The target is a bacterial transcriptional regulator of the TetR family.

Target sequence: MKRVYTLKRRAAQQADTRRRIVEAALELHGSVGPGRTSLSIVAERAGVQRHTLYAHFPDERSLFLACSGLHLERDPLPEAAPWAEIAEPAARLRAGLGALYGWYARNAALAGCVMRDAEFHELTRQVAALRFGPAMASYDEVLGAPLAEGPQRAMLALALSFFTWRSLTQAGLSPEQAVEAMARAVLSAG

Starting minibinder sequence: SELEEIELKEAKINLKLAKKMLDYAISKVEAVKKGKGSPAALKKAEESLAFWKSEYKMAKAGVQ

Here is the predicted structure of the unmutated complex.
């Protein structure tokens, strides 16, 4: 009884320590970016010794997977399957782009840092591909199914890009305006 | 333990995502071959497939 209680308390403390490390990494990824986030800086931010961090996360990849996974558990990317049931192509596009741009808006700082660093930091590119790749493929497939091959499909790829959404927002478009602009651009292509 | 439960849940999610990317990479190679894509396009698709095969293997090992 006494020995079992002590082991449970120790396991709970280790889980809490792991969570603090993961939270610190997530905060740094959304502020300075993954490419500028070292394990040493994460340990400092989390208030743990470096050896404690390494006991939980032996490398940057394991920590990045943990913090990106935690974030997407809290705010998942939209599921595309419901959009397949919308027969009208313009309505389908508006529903899909609306959901995706809403996610980008809620996650602009973090997604901005990750997508920026993915252009020069190999680990970030790999983790971003793992985390966003399946969703982006499903969006292209479901939203693209009613579209003609060629220019419409190319414009859809542009419409799905985080950087497209950010450019439109920086130009002053409201969320509704950005969705409408890109839905129209996709449908009028070719 | 709580820690072990967290790690297993994460590993299962990673395995699911890696499997989806592997399936996508397989389909991409097949599409490039059928569409008579350029040698460069085929090489890129095959490199992506090799990468996701490795990622899937690692993710599978993580679930034990």
């Amino acid at each position: 009884m006494k020995r079992v209680y002590t082991l449970k308390r120790r396991a709970a403390q280790q889980a809490d320590t792991r969570r603090r490390i993961v939270e610190a990494a997530l905060e740094l990824h959304g502020s300075v970016g993954p490419g500028r986030t070292s394990l040493s800086i994460v340990a400092e931010r989390a208030g743990v010794q470096r050896h404690t961090l390494y006991a939980h996360f032996p490398d940057e990849r394991s920590l990045f997977l943990a913090c990106s996974g935690l974030h997407l558990e809290r705010d998942p990317l939209p599921e595309a399957a419901p959009w397949a049931e919308i027969a009208e192509p313009a309505a389908r596009l508006r529903a899909g782009l609306g959901a995706l741009y809403g996610w980008y808006a809620r996650n602009a700082a973090l997604a901005g840092c990750v997508m920026r660093d993915a252009e020069f930091h190999e680990l970030t590119r790999q983790v971003a591909a793992l985390r966003f790749g399946p969703a982006m493929a499903s969006y292209d497939e479901v939203l693209g199914a009613p579209l003609a091959e060629g220019p419409q499909r190319a414009m859809l790829a542009l419409a799905l890009s985080f950087f497209t959404w950010r450019s439109l927002t920086q130009a002053g478009l409201s969320p509704e305006q950005a969705v409408e602009a890109m839905a129209r651009a996709v449908l009028s292509a070719g | 333990s709580e820690l072990e439960e967290i790690e297993l849940k994460e590993a299962k999610i990673n395995l699911k995502l890696a499997k989806k990317m592997l399936d996508y990479a397989i389909s991409k190679v097949e599409a490039v071959k059928k569409g008579k894509g350029s040698p460069a396009a085929l090489k890129k698709a095959e490199e992506s497939l090799a990468f996701w095969k490795s990622e899937y293997k690692m993710a599978k090992a993580g679930v034990q």

All structures and outcomes here come from a prediction model, not from an assay.

The first step, E55S in the binder's second helix, scores below the starting design. Binder Glu55 forms a salt bridge with target Arg61, whereas the short, neutral serine finds no stable partner, and losing this charge pair is the likely cost. Binder Glu2 and Lys20 also lose their packing against target Ala15 and Pro134, respectively. The starting design remains the running best.

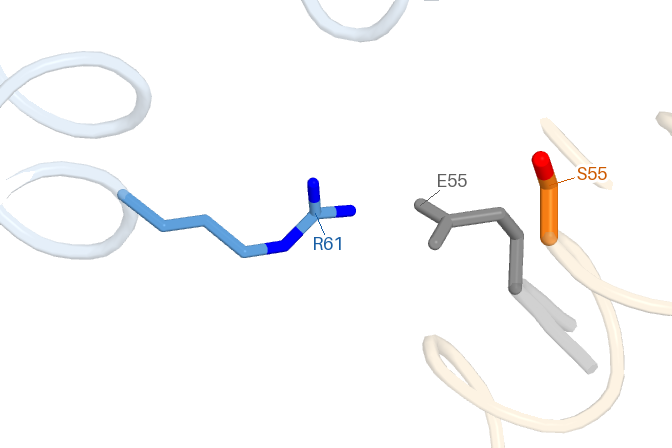
Close-up of E55S with target Arg61, showing the old side chain in gray, the new one in orange and the target in blue. Here and below, any dashes link polar atoms that lie close in one sampled model; some don't hold up in repeat predictions, and the text doesn't count them.

N14K, in the first helix, is predicted to be harmful. Binder Asn14 hydrogen-bonds to target Arg131, and lysine instead places a positive charge beside that arginine. The binder adopts a different pose, plausibly because the two charges repel, and the mutation is dropped.

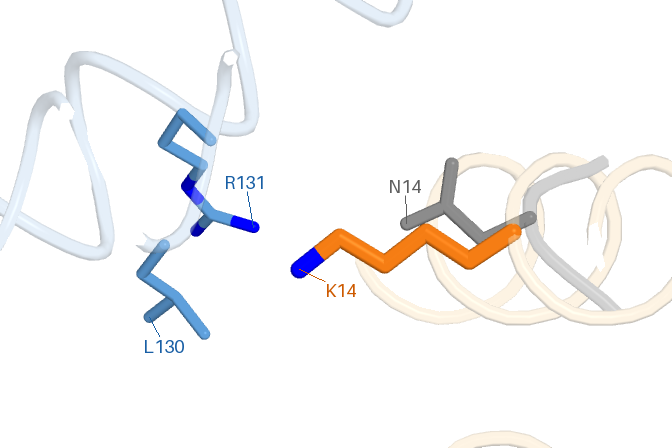
N14K with target Leu130 and Arg131, the old binder superposed on the new pose.

With S1Y, at the binder's N-terminus, the design is less likely to bind, by the model. Ser1 only grazes target Ala11, and tyrosine makes no lasting contact. Binder Asn14 gains packing against target Leu130, while binder Glu2 and Lys20 lose theirs. The cost may therefore be indirect, and serine stays.

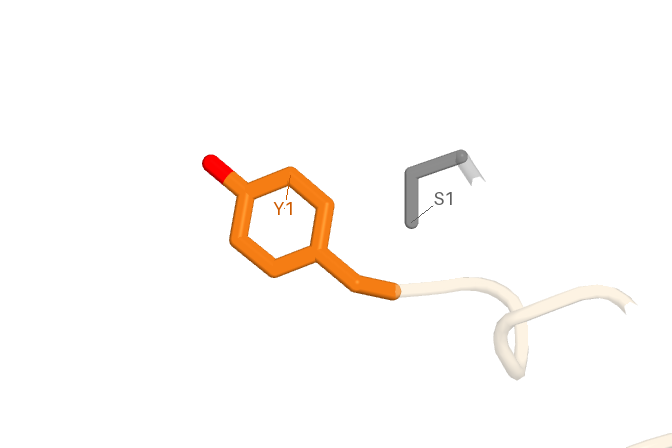
S1Y, the old binder superposed on the new pose, with no target residue near enough to draw.

The next step, K9Y in the first helix, scores below the running best. Binder Lys9 pairs with target Glu73, and the uncharged ring finds no lasting partner in its place. Binder Asn14 and Phe51 gain packing against target Leu130 and Ala129, respectively, while binder Glu2 leaves target Ala15. The gains apparently do not repay the lost salt bridge, and lysine is retained.

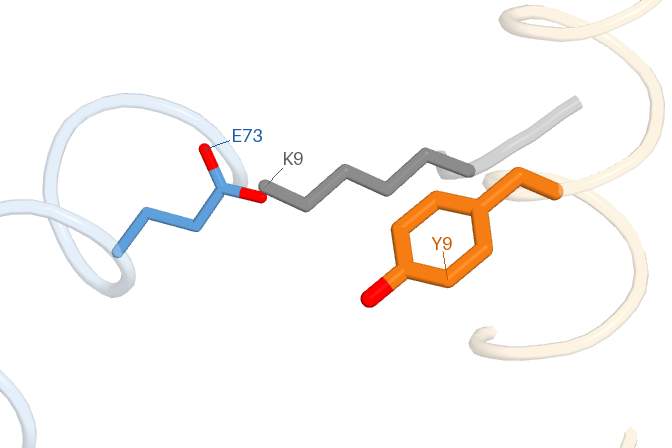
K9Y with target Glu73.

L3S, near the beginning of the first helix, is predicted to be harmful. Binder Leu3 rests against target Ala15 and Arg18, but with serine the model cannot place the binder reliably. An arginine has a hydrocarbon stem that leucine can cover, and a small polar side chain is probably a poor substitute in that role. The running best is unchanged.

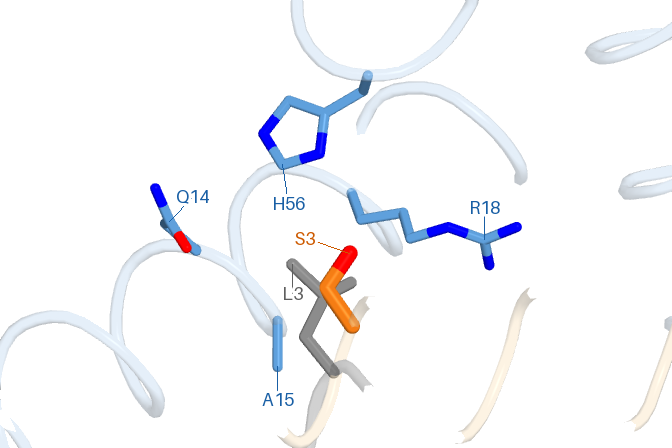
L3S with target Gln14, Ala15, Arg18 and His56.

Further along that helix, L17V makes the design less likely to bind, by the model. Binder Leu17 nestles among target Leu130, Arg131 and Pro134, whereas the variant has no well-defined placement. Valine is also hydrophobic, but it is shorter and less favorable in a helix, and either property could matter. Leucine is kept.

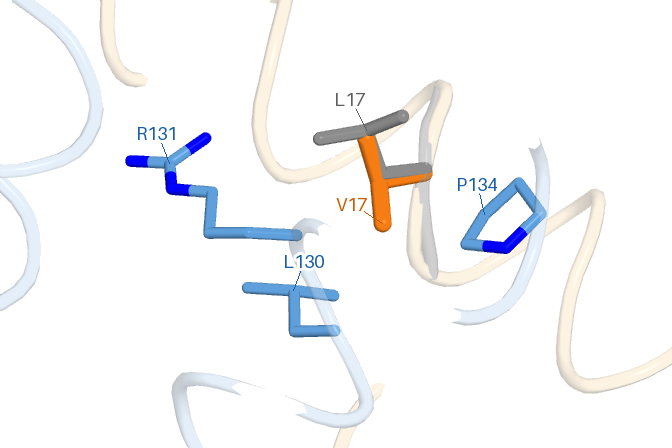
L17V with target Leu130, Arg131 and Pro134, the variant superposed on the earlier pose.

L3I scores above the running best. Isoleucine preserves the contacts with target Ala15 and Arg18 and adds one with target Gln14, although binder Glu2 loses its packing against Ala15. Together with the serine result, this suggests that position 3 needs hydrophobic bulk and that isoleucine's branching suits this pose. The Ile3 design becomes the running best.

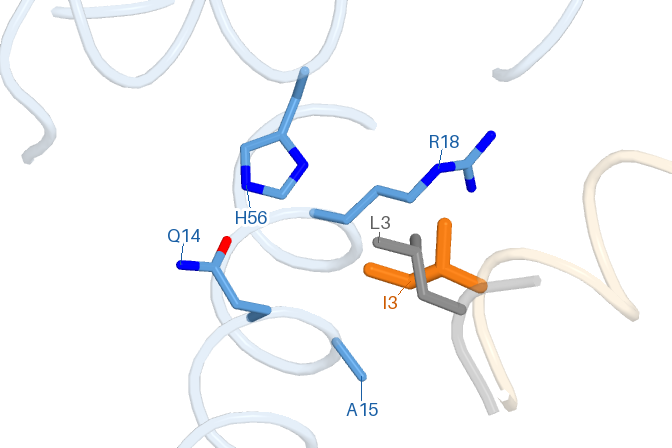
L3I with target Gln14, Ala15, Arg18 and His56.

M21L, in the first helix, is predicted to be very harmful. Binder Met21 lies against target Gly133 and Pro134, and with leucine the model finds no dependable arrangement of the complex. Glycine leaves the target's helix backbone exposed, and a slender, flexible methionine may fit that surface where a branched side chain cannot. The mutation is not carried forward.

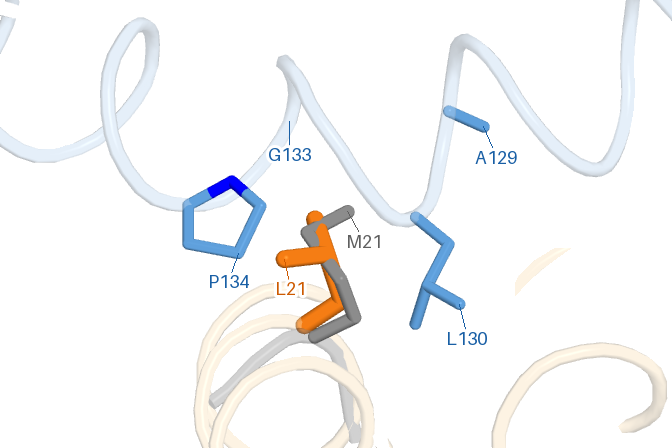
M21L with target Ala129, Leu130, Gly133 and Pro134, the variant superposed on the earlier pose.

The next step combines I6R, E7K and E10D in the first helix and scores below the running best. Binder Ile6 only brushes target Arg18, and its arginine replacement gains a salt bridge to target Glu73. However, binder Glu7 and Glu10 both pair with Arg18, and neither Lys7 nor Asp10 holds a steady contact. Leaving Arg18 without its acidic partners probably outweighs the gain, though the individual effects cannot be separated. The combination is discarded.

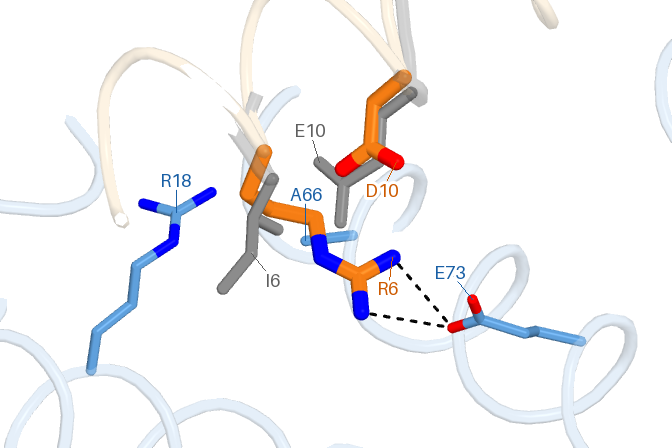
I6R and E10D with target Arg18, Ala66 and Glu73.

G62K, near the end of the second helix, is predicted to be helpful. Neither residue has a stable contact with the target, so the contacts do not explain the gain. Lysine favors helices more than glycine does and may steady the binder's own fold. Lys62 joins Ile3 in the running best.

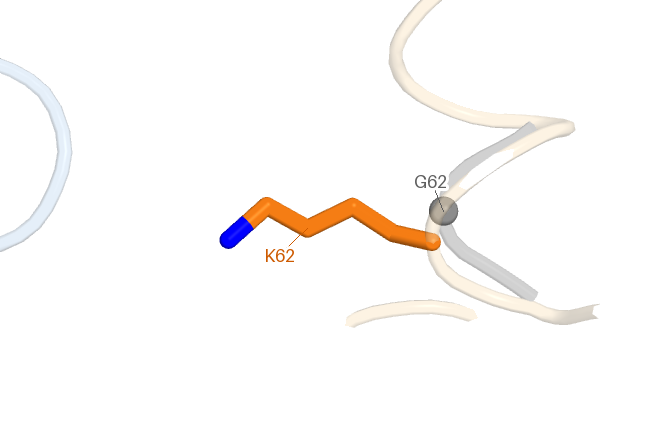
G62K, with no target residue near enough to draw.

Together, E10D, I13V and F51Q are predicted to be harmless, scoring about level with the running best. Shortening binder Glu10 reduces its salt bridge with target Arg18 to a glancing contact, and position 13 skims target Arg131 with either side chain. On the second helix, Phe51 packing against target Gln126 gives way to a light touch between Gln51 and target Arg125. The lost contacts may be dispensable here, or the mutations may offset one another. The running best stays as it is.

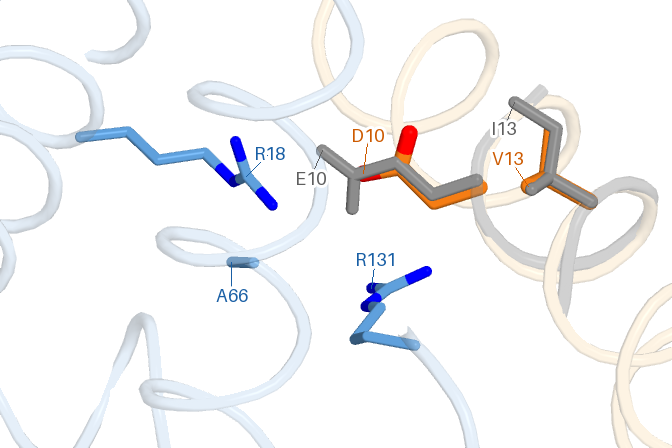
E10D and I13V with target Arg18, Ala66 and Arg131.

The combination of E2W, Y24V and F51K scores far below the running best. Before the change, binder Glu2 and Tyr24 in the first helix lie against target Ala15 and Ala137, respectively, and binder Phe51 meets target Gln126. Afterward the binder's position is uncertain. Removing two aromatic rings may cost too much packing, but the blame cannot be assigned to one mutation, and none is kept.

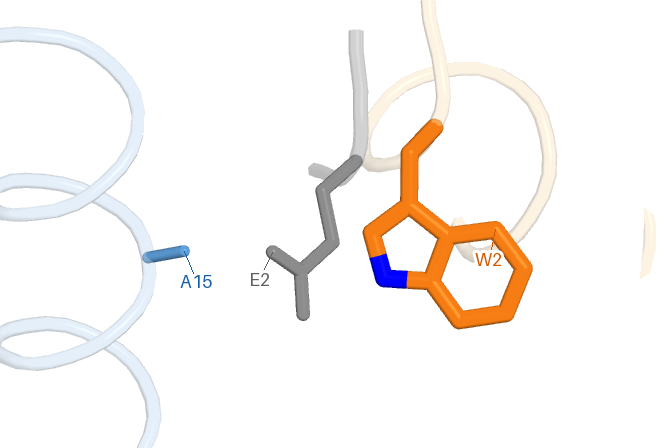
E2W with target Ala15, the variant superposed on the earlier pose.

With I3L, E10D and A18V, all in the first helix, the design is more likely to bind, by the model. The pose shifts, and the restored binder Leu3 now sits among target Arg18, Arg19, Val22 and Leu70. Binder Asp10 pairs with target Arg131, replacing the bridge from Glu10 to Arg18, while binder Val18, like the alanine before it, only grazes target Leu130.

Elsewhere, binder Ile6 gains packing against target Leu70 and Glu73, and binder Met21 reaches target Ala137. In exchange, the binder loses the Asn14 hydrogen bond to target Arg131, Leu17 packing against target Leu130 and Lys20 packing against target Pro134. The more hydrophobic seat for Leu3 and the new charge pair plausibly explain the gain, but no single mutation can be credited. All three enter the running best.

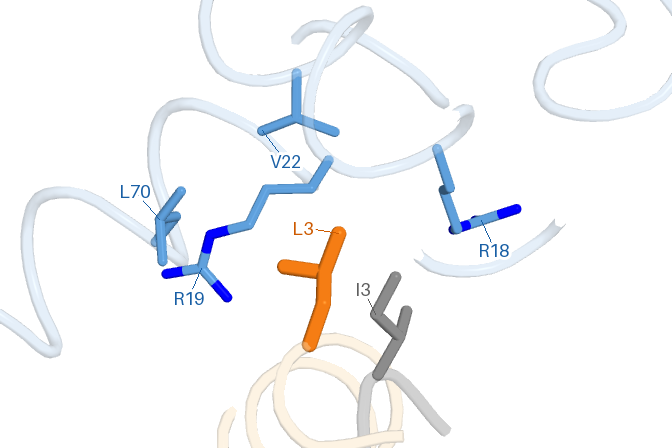
I3L with target Arg18, Arg19, Val22 and Leu70, the old binder superposed on the new pose.

E2Y, at the start of the first helix, is predicted to be very harmful. Binder Glu2 only skims target Arg19, yet with tyrosine the model cannot settle on a placement. So light a contact does not explain the loss, although a negative charge may be useful near the target's arginines. Glutamate stays.

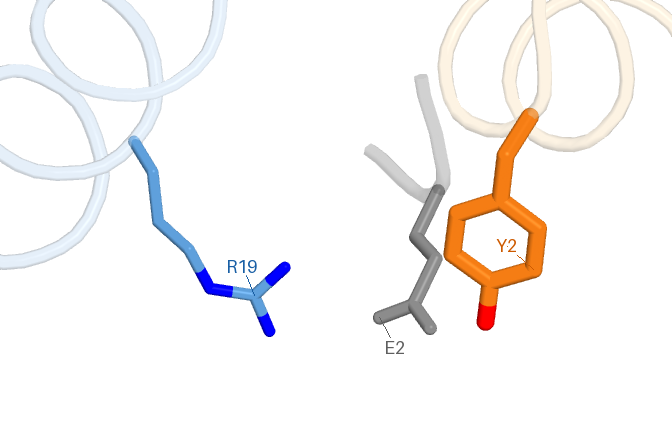
E2Y with target Arg19, the variant superposed on the earlier pose.

V18K, M21F and F51W together make the design much less likely to bind, by the model. In the running best, binder Val18 brushes target Leu130, binder Met21 covers target Gly133, Pro134 and Ala137, and binder Phe51 rests against target Gln126 and Ala129. The variant cannot be positioned reliably. Bulkier side chains may crowd this target helix, and the result fits the earlier sensitivity at position 21, but the three effects are not isolated. The running best is retained.

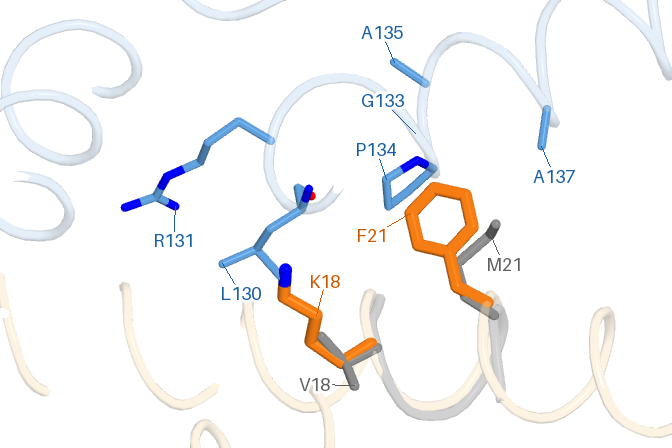
M21F and V18K with target Leu130, Arg131, Gly133, Pro134 and Ala137, the variant superposed on the earlier pose.

The overall best design carries E10D, A18V and G62K, with position 3 back at leucine. It scores far above the starting design, and its interface is predicted with confidence.

Final minibinder sequence: SELEEIELKDAKINLKLVKKMLDYAISKVEAVKKGKGSPAALKKAEESLAFWKSEYKMAKAKVQ

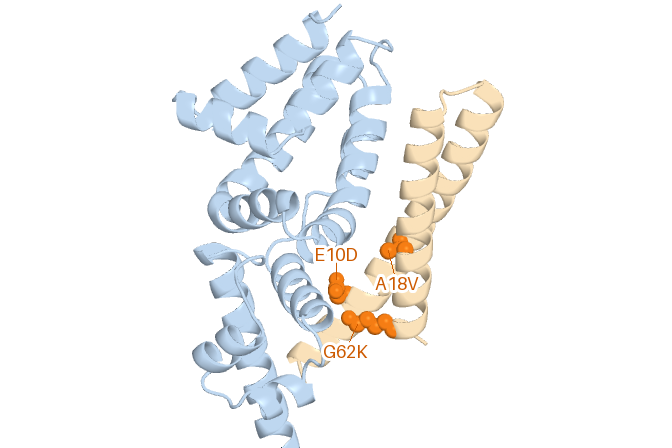
The whole final complex, with the target in pale blue, the binder in pale orange and the side chains that differ from the start as orange spheres.

The predictions favor a binder whose first helix presents hydrophobic side chains to two target patches. Near target Arg18, binder position 3 takes leucine or isoleucine, and in the final pose Leu3 and Ile6 both reach target Leu70. Around target Pro134, binder Leu17 and the flexible Met21 are preferred. The second helix adds packing from Phe51, Trp52 and Met58, though the last two are untested and glutamine at 51 is tolerated in one combination.

The predictions also favor complementary charges: binder Glu7, Asp10 and Glu55 facing target Arg18, Arg131 and Arg61, respectively, and binder Lys9 facing target Glu73. Asp10 and Val18 are supported only as part of a combination, whereas Lys62 helps on its own without a lasting target contact. The model disfavors removing the charges at binder positions 9 and 55, placing lysine at 14 beside target Arg131, shrinking the side chains at 3 or 17, replacing Met21 even with leucine, and adding large aromatic residues at the first two positions.